Redesigning a minibinder against an adenylate-forming enzyme

The target was a class I adenylate-forming enzyme family protein from Actinomycetes, possibly a single domain of it.

Target sequence: TKDADGYYTIVDRKKDLIIRGGYNVYPREVEEILYQHPAVAEAAVIGIQHAELGEEVGAAVALKPGAEVDPEELKNFVRDRLAAYKYPRSVWLVDALPKGPTGKILRRKVERSE

Starting binder sequence: PSPEERAEAIIREIRSEDPNPRAIQYTIDHFEYERARGLAVLPPAIVDENIARLRELLREKLAQ

Modelled complex:
Amino acid sequence: TKDADGYYTIVDRKKDLIIRGGYNVYPREVEEILYQHPAVAEAAVIGIQHAELGEEVGAAVALKPGAEVDPEELKNFVRDRLAAYKYPRSVWLVDALPKGPTGKILRRKVERSE
Amino acid sequence: PSPEERAEAIIREIRSEDPNPRAIQYTIDHFEYERARGLAVLPPAIVDENIARLRELLREKLAQ
Repeated sequence: TKDADGYYTIVDRKKDLIIRGGYNVYPREVEEILYQHPAVAEAAVIGIQHAELGEEVGAAVALKPGAEVDPEELKNFVRDRLAAYKYPRSVWLVDALPKGPTGKILRRKVERSE
Repeated sequence: PSPEERAEAIIREIRSEDPNPRAIQYTIDHFEYERARGLAVLPPAIVDENIARLRELLREKLAQ
């Protein structure tokens, strides 16, 4: 992050950091836990606009071929393995995560799906 | 919402989820870590109050 000088606008902090109720949640930390679940092939953790908290933690998850898991199980998996404020309150399953020309997952293109 | 309102919302949420003592302790540890290193976005006094509230919750759960 930029020094506390504050002159330059940090236009896109949401990619590297979610601020939930004033507390830091790092998407990579949550993603790493999700990857520990045997059914998970890919995961992208993003901040979702939230009226009270500022941001909420959301996760788009693609499962391994043939795997089936309830999104609630994925929430609880993370809840059991991280501090109480960090686990995603919104988890949705996707067929595939959006990727750029290099095959890299593009968090900015991940859209919330209920 | 103000920093106080956001901090209150976090504590209210944690209480409503009825977390076990381990989850409460993890949360305290993470708040203390970020507080000690100047990483928290919230004012230090608000973080300290939230830590105190979580310690109170932990004591309640351990007394059960």

All structures and changes in binding described here were computed, and none was measured.

The first round, Glu17Lys, was predicted to diminish binding. Glu17, on the binder's first helix, had formed a salt bridge with the target's Arg89, packed against and hydrogen-bonded to Tyr87, and made a backbone hydrogen bond with Arg79. The lysine variant could not be placed reliably on the target. Putting a positive charge where an acid had paired with arginine probably turned attraction into repulsion. The starting design remained the running best.

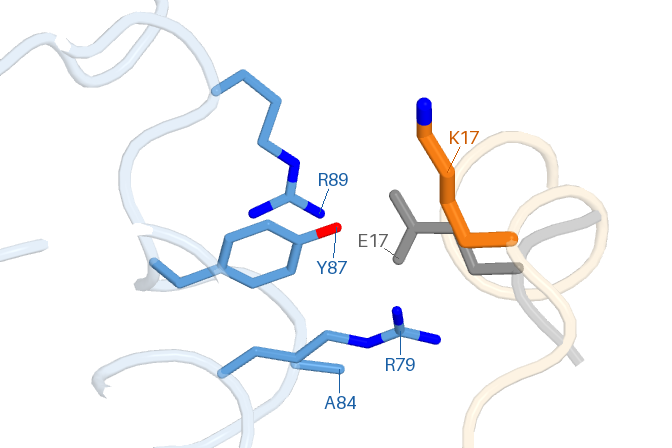
Glu17Lys near the target's Arg79, Tyr87 and Arg89, with the old side chain in gray, the new one in orange and target residues in blue. These views use one predicted model apiece and draw its polar contacts as dashes; a bond that most other predictions lack is treated as absent in the text.

Glu34Leu, on the second helix, was predicted to diminish binding. The glutamate had rested against the target's Asn24, and with leucine the model found no dependable arrangement of the complex. An asparagine amide offers polar groups that leucine cannot answer, which may explain the loss. Glu34 stayed.

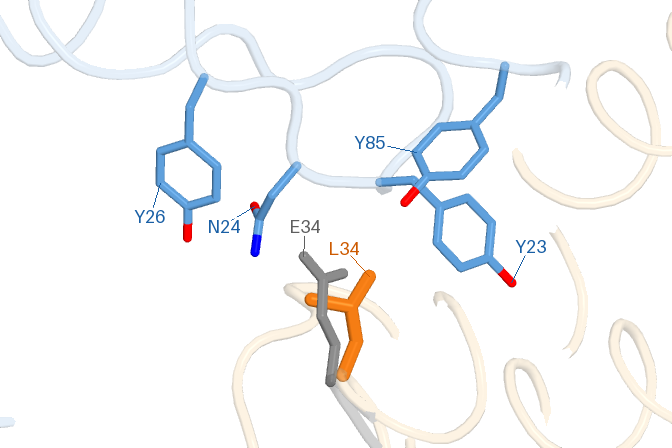
Glu34Leu, overlaid on the earlier design's pose, near the target's Tyr23, Asn24, Tyr26 and Tyr85.

With Phe31Val, also on the second helix, the prediction was a large boost in binding. Valine packed against the same target residues as phenylalanine, Tyr23 and Tyr85, so the visible differences lay nearby. The binder's Ile10 reached the target's Tyr85, its Tyr26 reached Leu82 and its Thr27 reached Ala83, while its His30 came off Tyr85. My reading is that the ring had been too bulky, and a compact hydrophobic side chain let the helices settle better. This became the running best.

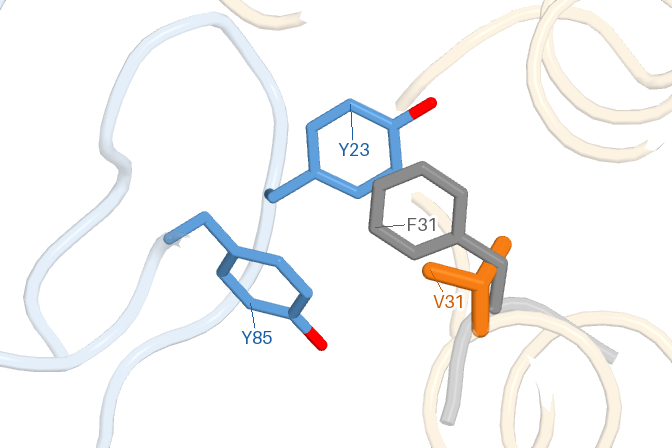
Phe31Val beside the target's Tyr23 and Tyr85.

Arg6Met was predicted to diminish binding sharply. Arg6, early in the first helix, had lain against the target's Gly21, and the methionine variant had no well-defined position on the target. Methionine keeps a long, flexible chain but lacks the charged tip, which may suit a surface with exposed backbone and the acidic Glu52 nearby. Arginine had shown no salt bridge, however, so the contacts do not account for so large an effect. The swap was dropped.

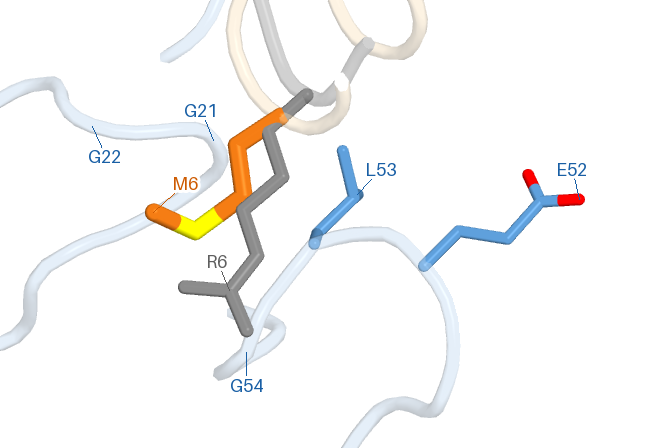
Arg6Met near the target's Gly21, Gly22, Glu52, Leu53 and Gly54.

The next round, Ala23Ile, was predicted to boost binding greatly. The binder's Ala23, near the start of the second helix, had made no lasting contact with the target. Isoleucine reached across to pack against the target's Asp80 and Ala84, although the binder's Tyr26 lost touch with Ala83. The larger hydrophobic side chain seems to have filled space that alanine left empty. The running best now carried both Val31 and Ile23.

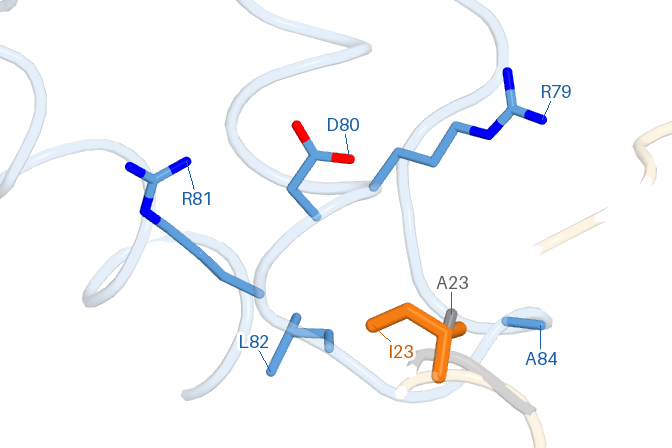
Ala23Ile beside the target's Arg79, Asp80, Leu82 and Ala84.

For His30Asp, predicted binding was severely diminished. From the middle of the second helix, His30 had packed on the target's Ala83 and hydrogen-bonded to Lys86. With aspartate, no trustworthy complex emerged. An acid might look like a natural partner for lysine, but aspartate is short, lacks a ring for packing and is costly to shield from water, and any of these could have mattered. Histidine was kept.

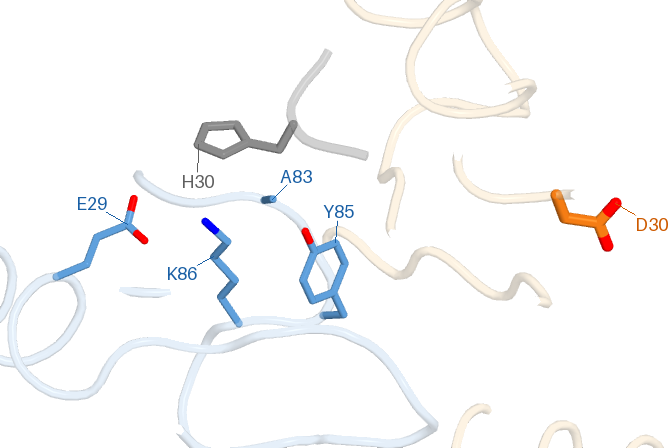
His30Asp, overlaid on the earlier design's pose, near the target's Glu29, Ala83, Tyr85 and Lys86.

Ile23Arg was predicted to diminish binding by a wide margin. Arginine hydrogen-bonded to the backbone of the target's Arg79 and Leu82 and packed on Arg79 and Ala84, and the binder's Thr27 also gained packing on Ala84. But isoleucine's contact with Asp80 disappeared, as did the hydrogen bond from the binder's Arg22 to that residue's backbone, and the new positive charge sat close to Arg79. Repulsion and the loss of a snug hydrophobic fit probably outweighed the new bonds. Ile23 remained.

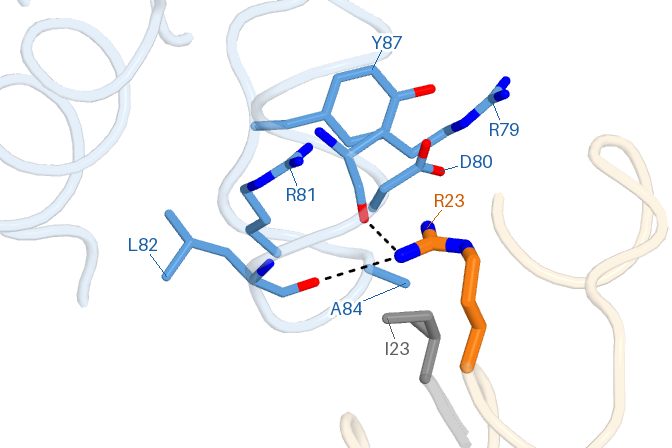
Ile23Arg among the target's Arg79, Asp80, Leu82 and Ala84.

On the third helix, Asn50Tyr was predicted to diminish binding. Asn50 had both hydrogen-bonded to and packed against the target's Tyr23. The new tyrosine only grazed that residue, and the binder's Ile10 lost its contact with Tyr85. The small amide appears to have had the right reach, whereas the larger ring found no useful way to pack. The running best was unchanged.

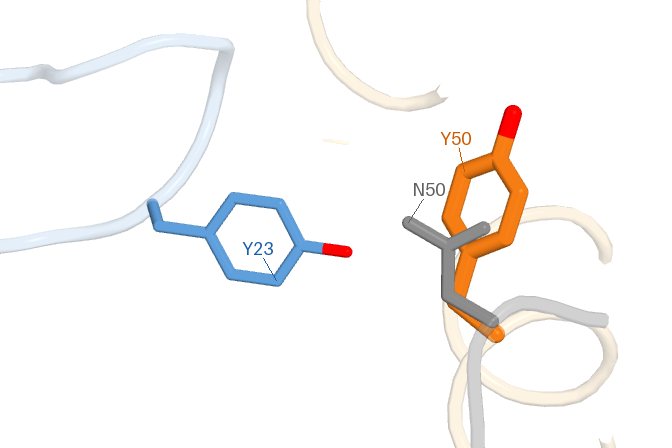
Asn50Tyr next to the target's Tyr23.

Ile10Asn left predicted binding about where it was. Ile10, on the first helix, had packed against the target's Arg20, Gly21, Tyr23, Leu53 and Tyr85. Asparagine kept Gly21 and Leu53, gave up the tyrosines and hydrogen-bonded to Arg20, including its backbone. Neighbors shifted too: among other changes, the binder's Ile14 gained packing on Tyr85 and its Glu13 lost the salt bridge to Arg89. Polar contacts seem to have made up for lost packing, and the swap was not adopted.

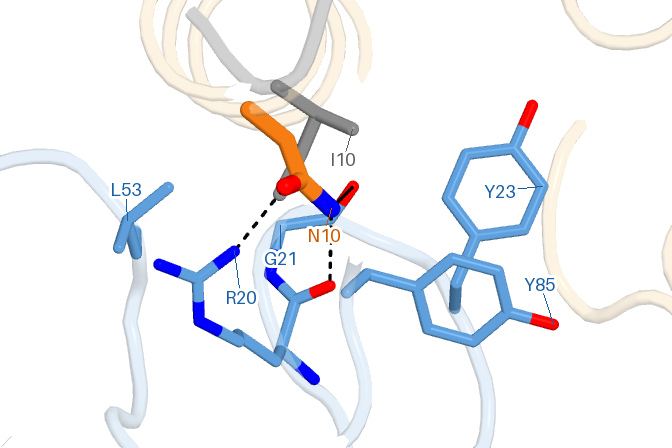
Ile10Asn among the target's Arg20, Gly21, Tyr23, Leu53 and Tyr85.

No real change in binding was predicted for Arg22Met. The binder's Arg22, on the second helix, had hydrogen-bonded to the backbone of the target's Asp80, which methionine merely brushed. The binder's Ile10 also slipped off Tyr85. The hydrogen bond was apparently dispensable, which suggests that its loss alone had not caused the drop with Ile23Arg. The running best kept Arg22.

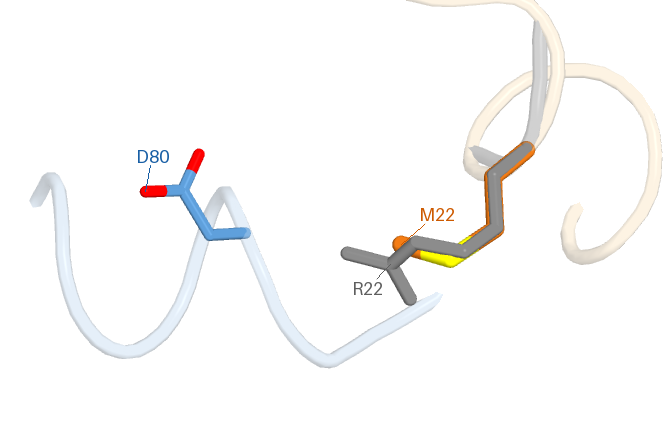
Arg22Met by the target's Asp80, with the old binder overlaid on the new pose.

Tyr26Phe, on the binder's second helix, was predicted to bind much like the running best. Tyrosine had packed on the target's Leu82, and phenylalanine held that contact while also touching Arg81. The hydroxyl had made no hydrogen bond to the target, so it is plausible that the ring did the work in both versions. Tyrosine stayed.

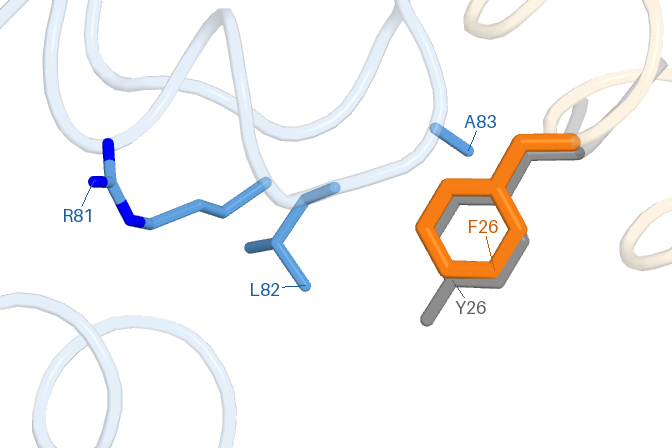
Tyr26Phe beside the target's Arg81, Leu82 and Ala83.

The swap Ile10Val made little difference to predicted binding. The shorter side chain still packed on the target's Gly21 and Tyr23 but no longer reached Arg20, Leu53 or Tyr85, while the binder's Arg6 picked up Glu52. Together with the asparagine result, this suggested that position 10 was fairly forgiving despite its central location. Isoleucine was retained.

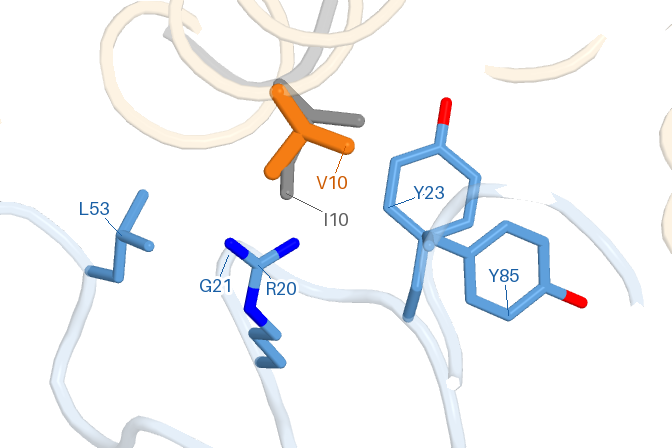
Ile10Val among the target's Arg20, Gly21, Tyr23, Leu53 and Tyr85.

Leu42Asn was predicted neither to boost nor to diminish binding appreciably. Leu42, in the loop between the second and third helices, had packed on the target's Gly22 and Tyr23. Asparagine lost Tyr23 but stayed against Gly22, hydrogen-bonded to the backbone of Gly21 and Gly22, and added a main-chain hydrogen bond with Gly22. Elsewhere, the binder's Tyr26 replaced His30 against Ala83. Glycines leave their backbone accessible, so a small amide could probably trade packing for hydrogen bonds at little cost. Leucine remained.

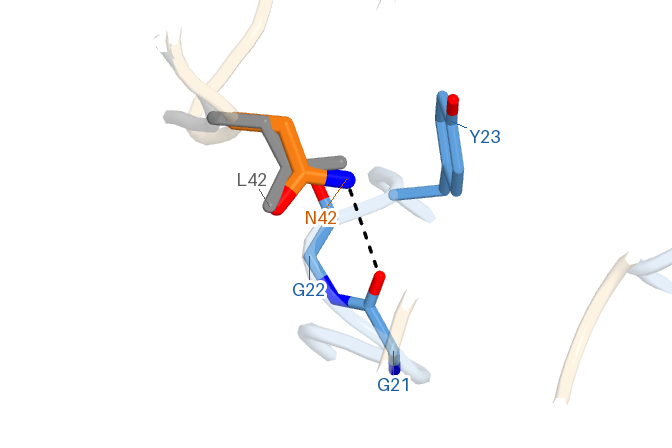
Leu42Asn against the target's Gly21, Gly22 and Tyr23.

Glu34Phe was predicted to diminish binding heavily. In the running best, Glu34 hydrogen-bonded to the target's Asn24 as well as packing on it, whereas phenylalanine held no persistent contact with the target. Both leucine and phenylalanine had now fared worse here, pointing to a need for a polar partner opposite Asn24. The glutamate was kept.

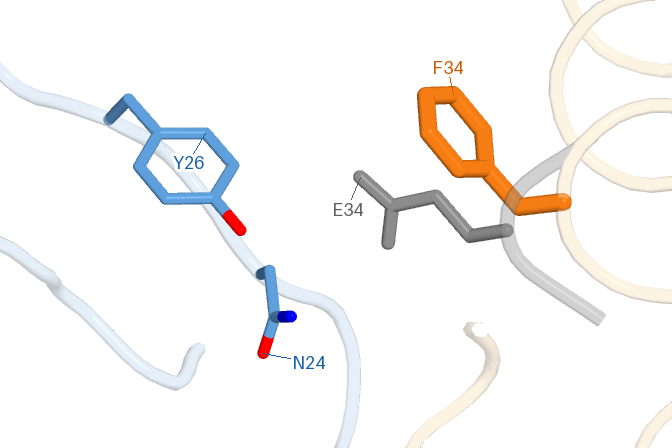
Glu34Phe near the target's Asn24 and Tyr26.

With Val31Ile, predicted binding was essentially unchanged. Isoleucine packed on the target's Tyr23 and Tyr85 as valine had, and the binder's Tyr26 regained Ala83. The site seemed to have room for an extra methyl group, consistent with a preference for compact, branched side chains over the original ring. Valine stayed in the running best.

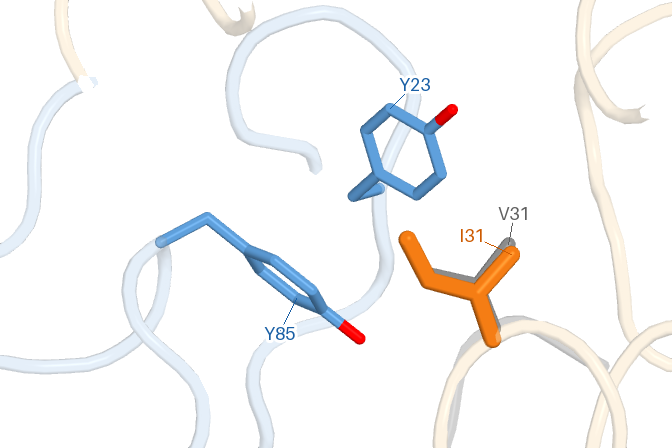
Val31Ile beside the target's Tyr23 and Tyr85.

Leu42Phe was predicted to diminish binding. Phenylalanine touched the same target residues as leucine, Gly22 and Tyr23, and the binder's Ile10 came away from Tyr85. That contact had also gone in swaps with no penalty, so the contacts do not explain the result, though the ring may have been too bulky for this spot. It was not carried forward.

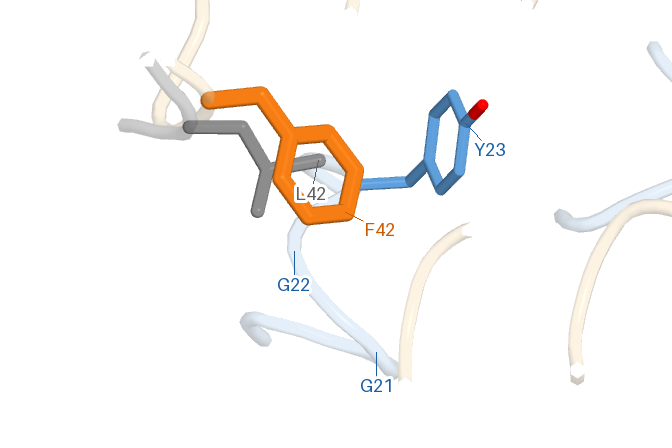
Leu42Phe against the target's Gly21, Gly22 and Tyr23.

At the same position, Leu42Glu was predicted to diminish binding. Glutamate kept the packing on the target's Gly22 but lost Tyr23, without forming the hydrogen bonds seen with asparagine. The binder's Tyr26 gained Ala83, but its Arg6 lost Leu53 and its Ile10 lost Arg20 and Gly21. Since a neutral amide had been tolerated, the likely trouble was a charged side chain with no partner. Leu42 was retained.

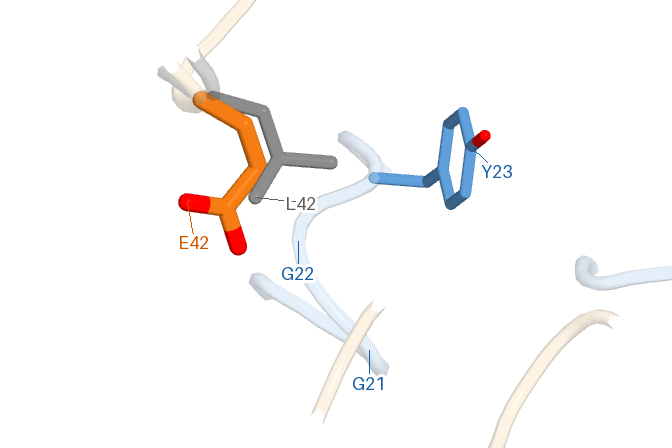
Leu42Glu against the target's Gly21, Gly22 and Tyr23.

Arg12Gln had no clear effect on predicted binding. Arg12, on the first helix, had formed a salt bridge with the target's Glu52. Glutamine made no consistent contact, and the binder's Ile10 again left Tyr85. The bridge seems to have contributed little, as is common for charge pairs exposed to water. The running best stood.

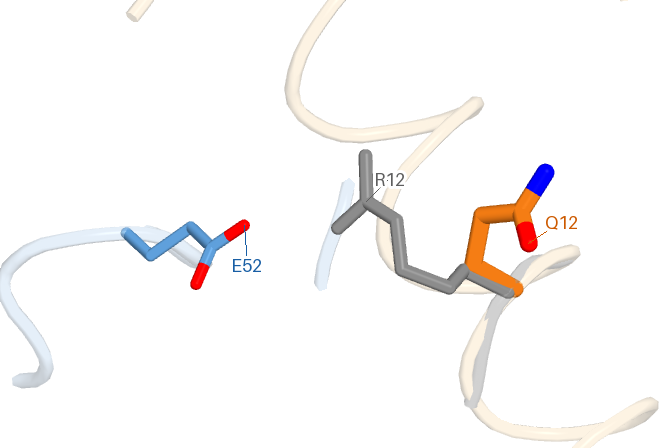
Arg12Gln near the target's Glu52.

The best design overall was Ala23Ile + Phe31Val. Its interface was modelled with confidence, and it was predicted to bind far better than the starting design.

Final binder sequence: PSPEERAEAIIREIRSEDPNPRIIQYTIDHVEYERARGLAVLPPAIVDENIARLRELLREKLAQ

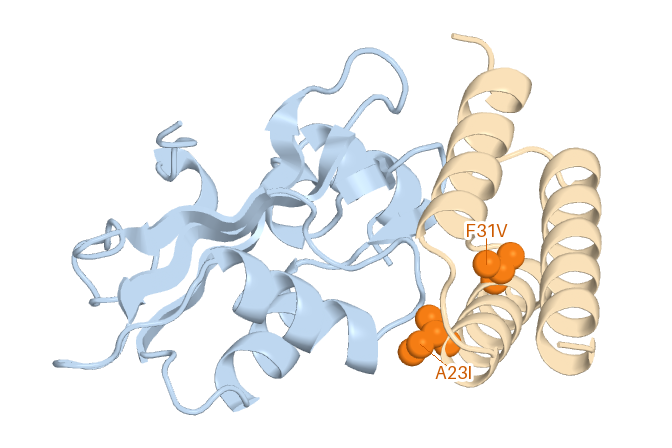
The final complex, with the target in pale blue, the binder in pale orange and the side chains that differ from the start as orange spheres.

For this target, the predictions favor well-fitted hydrophobic side chains on the binder's second helix: valine or isoleucine at position 31, against the target's Tyr23 and Tyr85, and isoleucine at position 23, against Asp80 and Ala84. Around these, they favor keeping the binder's Glu17 by the target's Arg89 and Tyr87, His30 by Lys86, Glu34 by Asn24, Asn50 by Tyr23 and Arg6 by Gly21. Binder position 42 suits a modest, uncharged side chain, either leucine or asparagine, while positions 10, 12, 22 and 26 tolerated the swaps tried.

The predictions argue against positive charge at binder positions 17 and 23, near the target's arginines, and against acids at 30 and 42. They also disfavor hydrophobic replacements at 6 and 34, and aromatic rings at 31, 42 and 50, all of which face the target's Tyr23.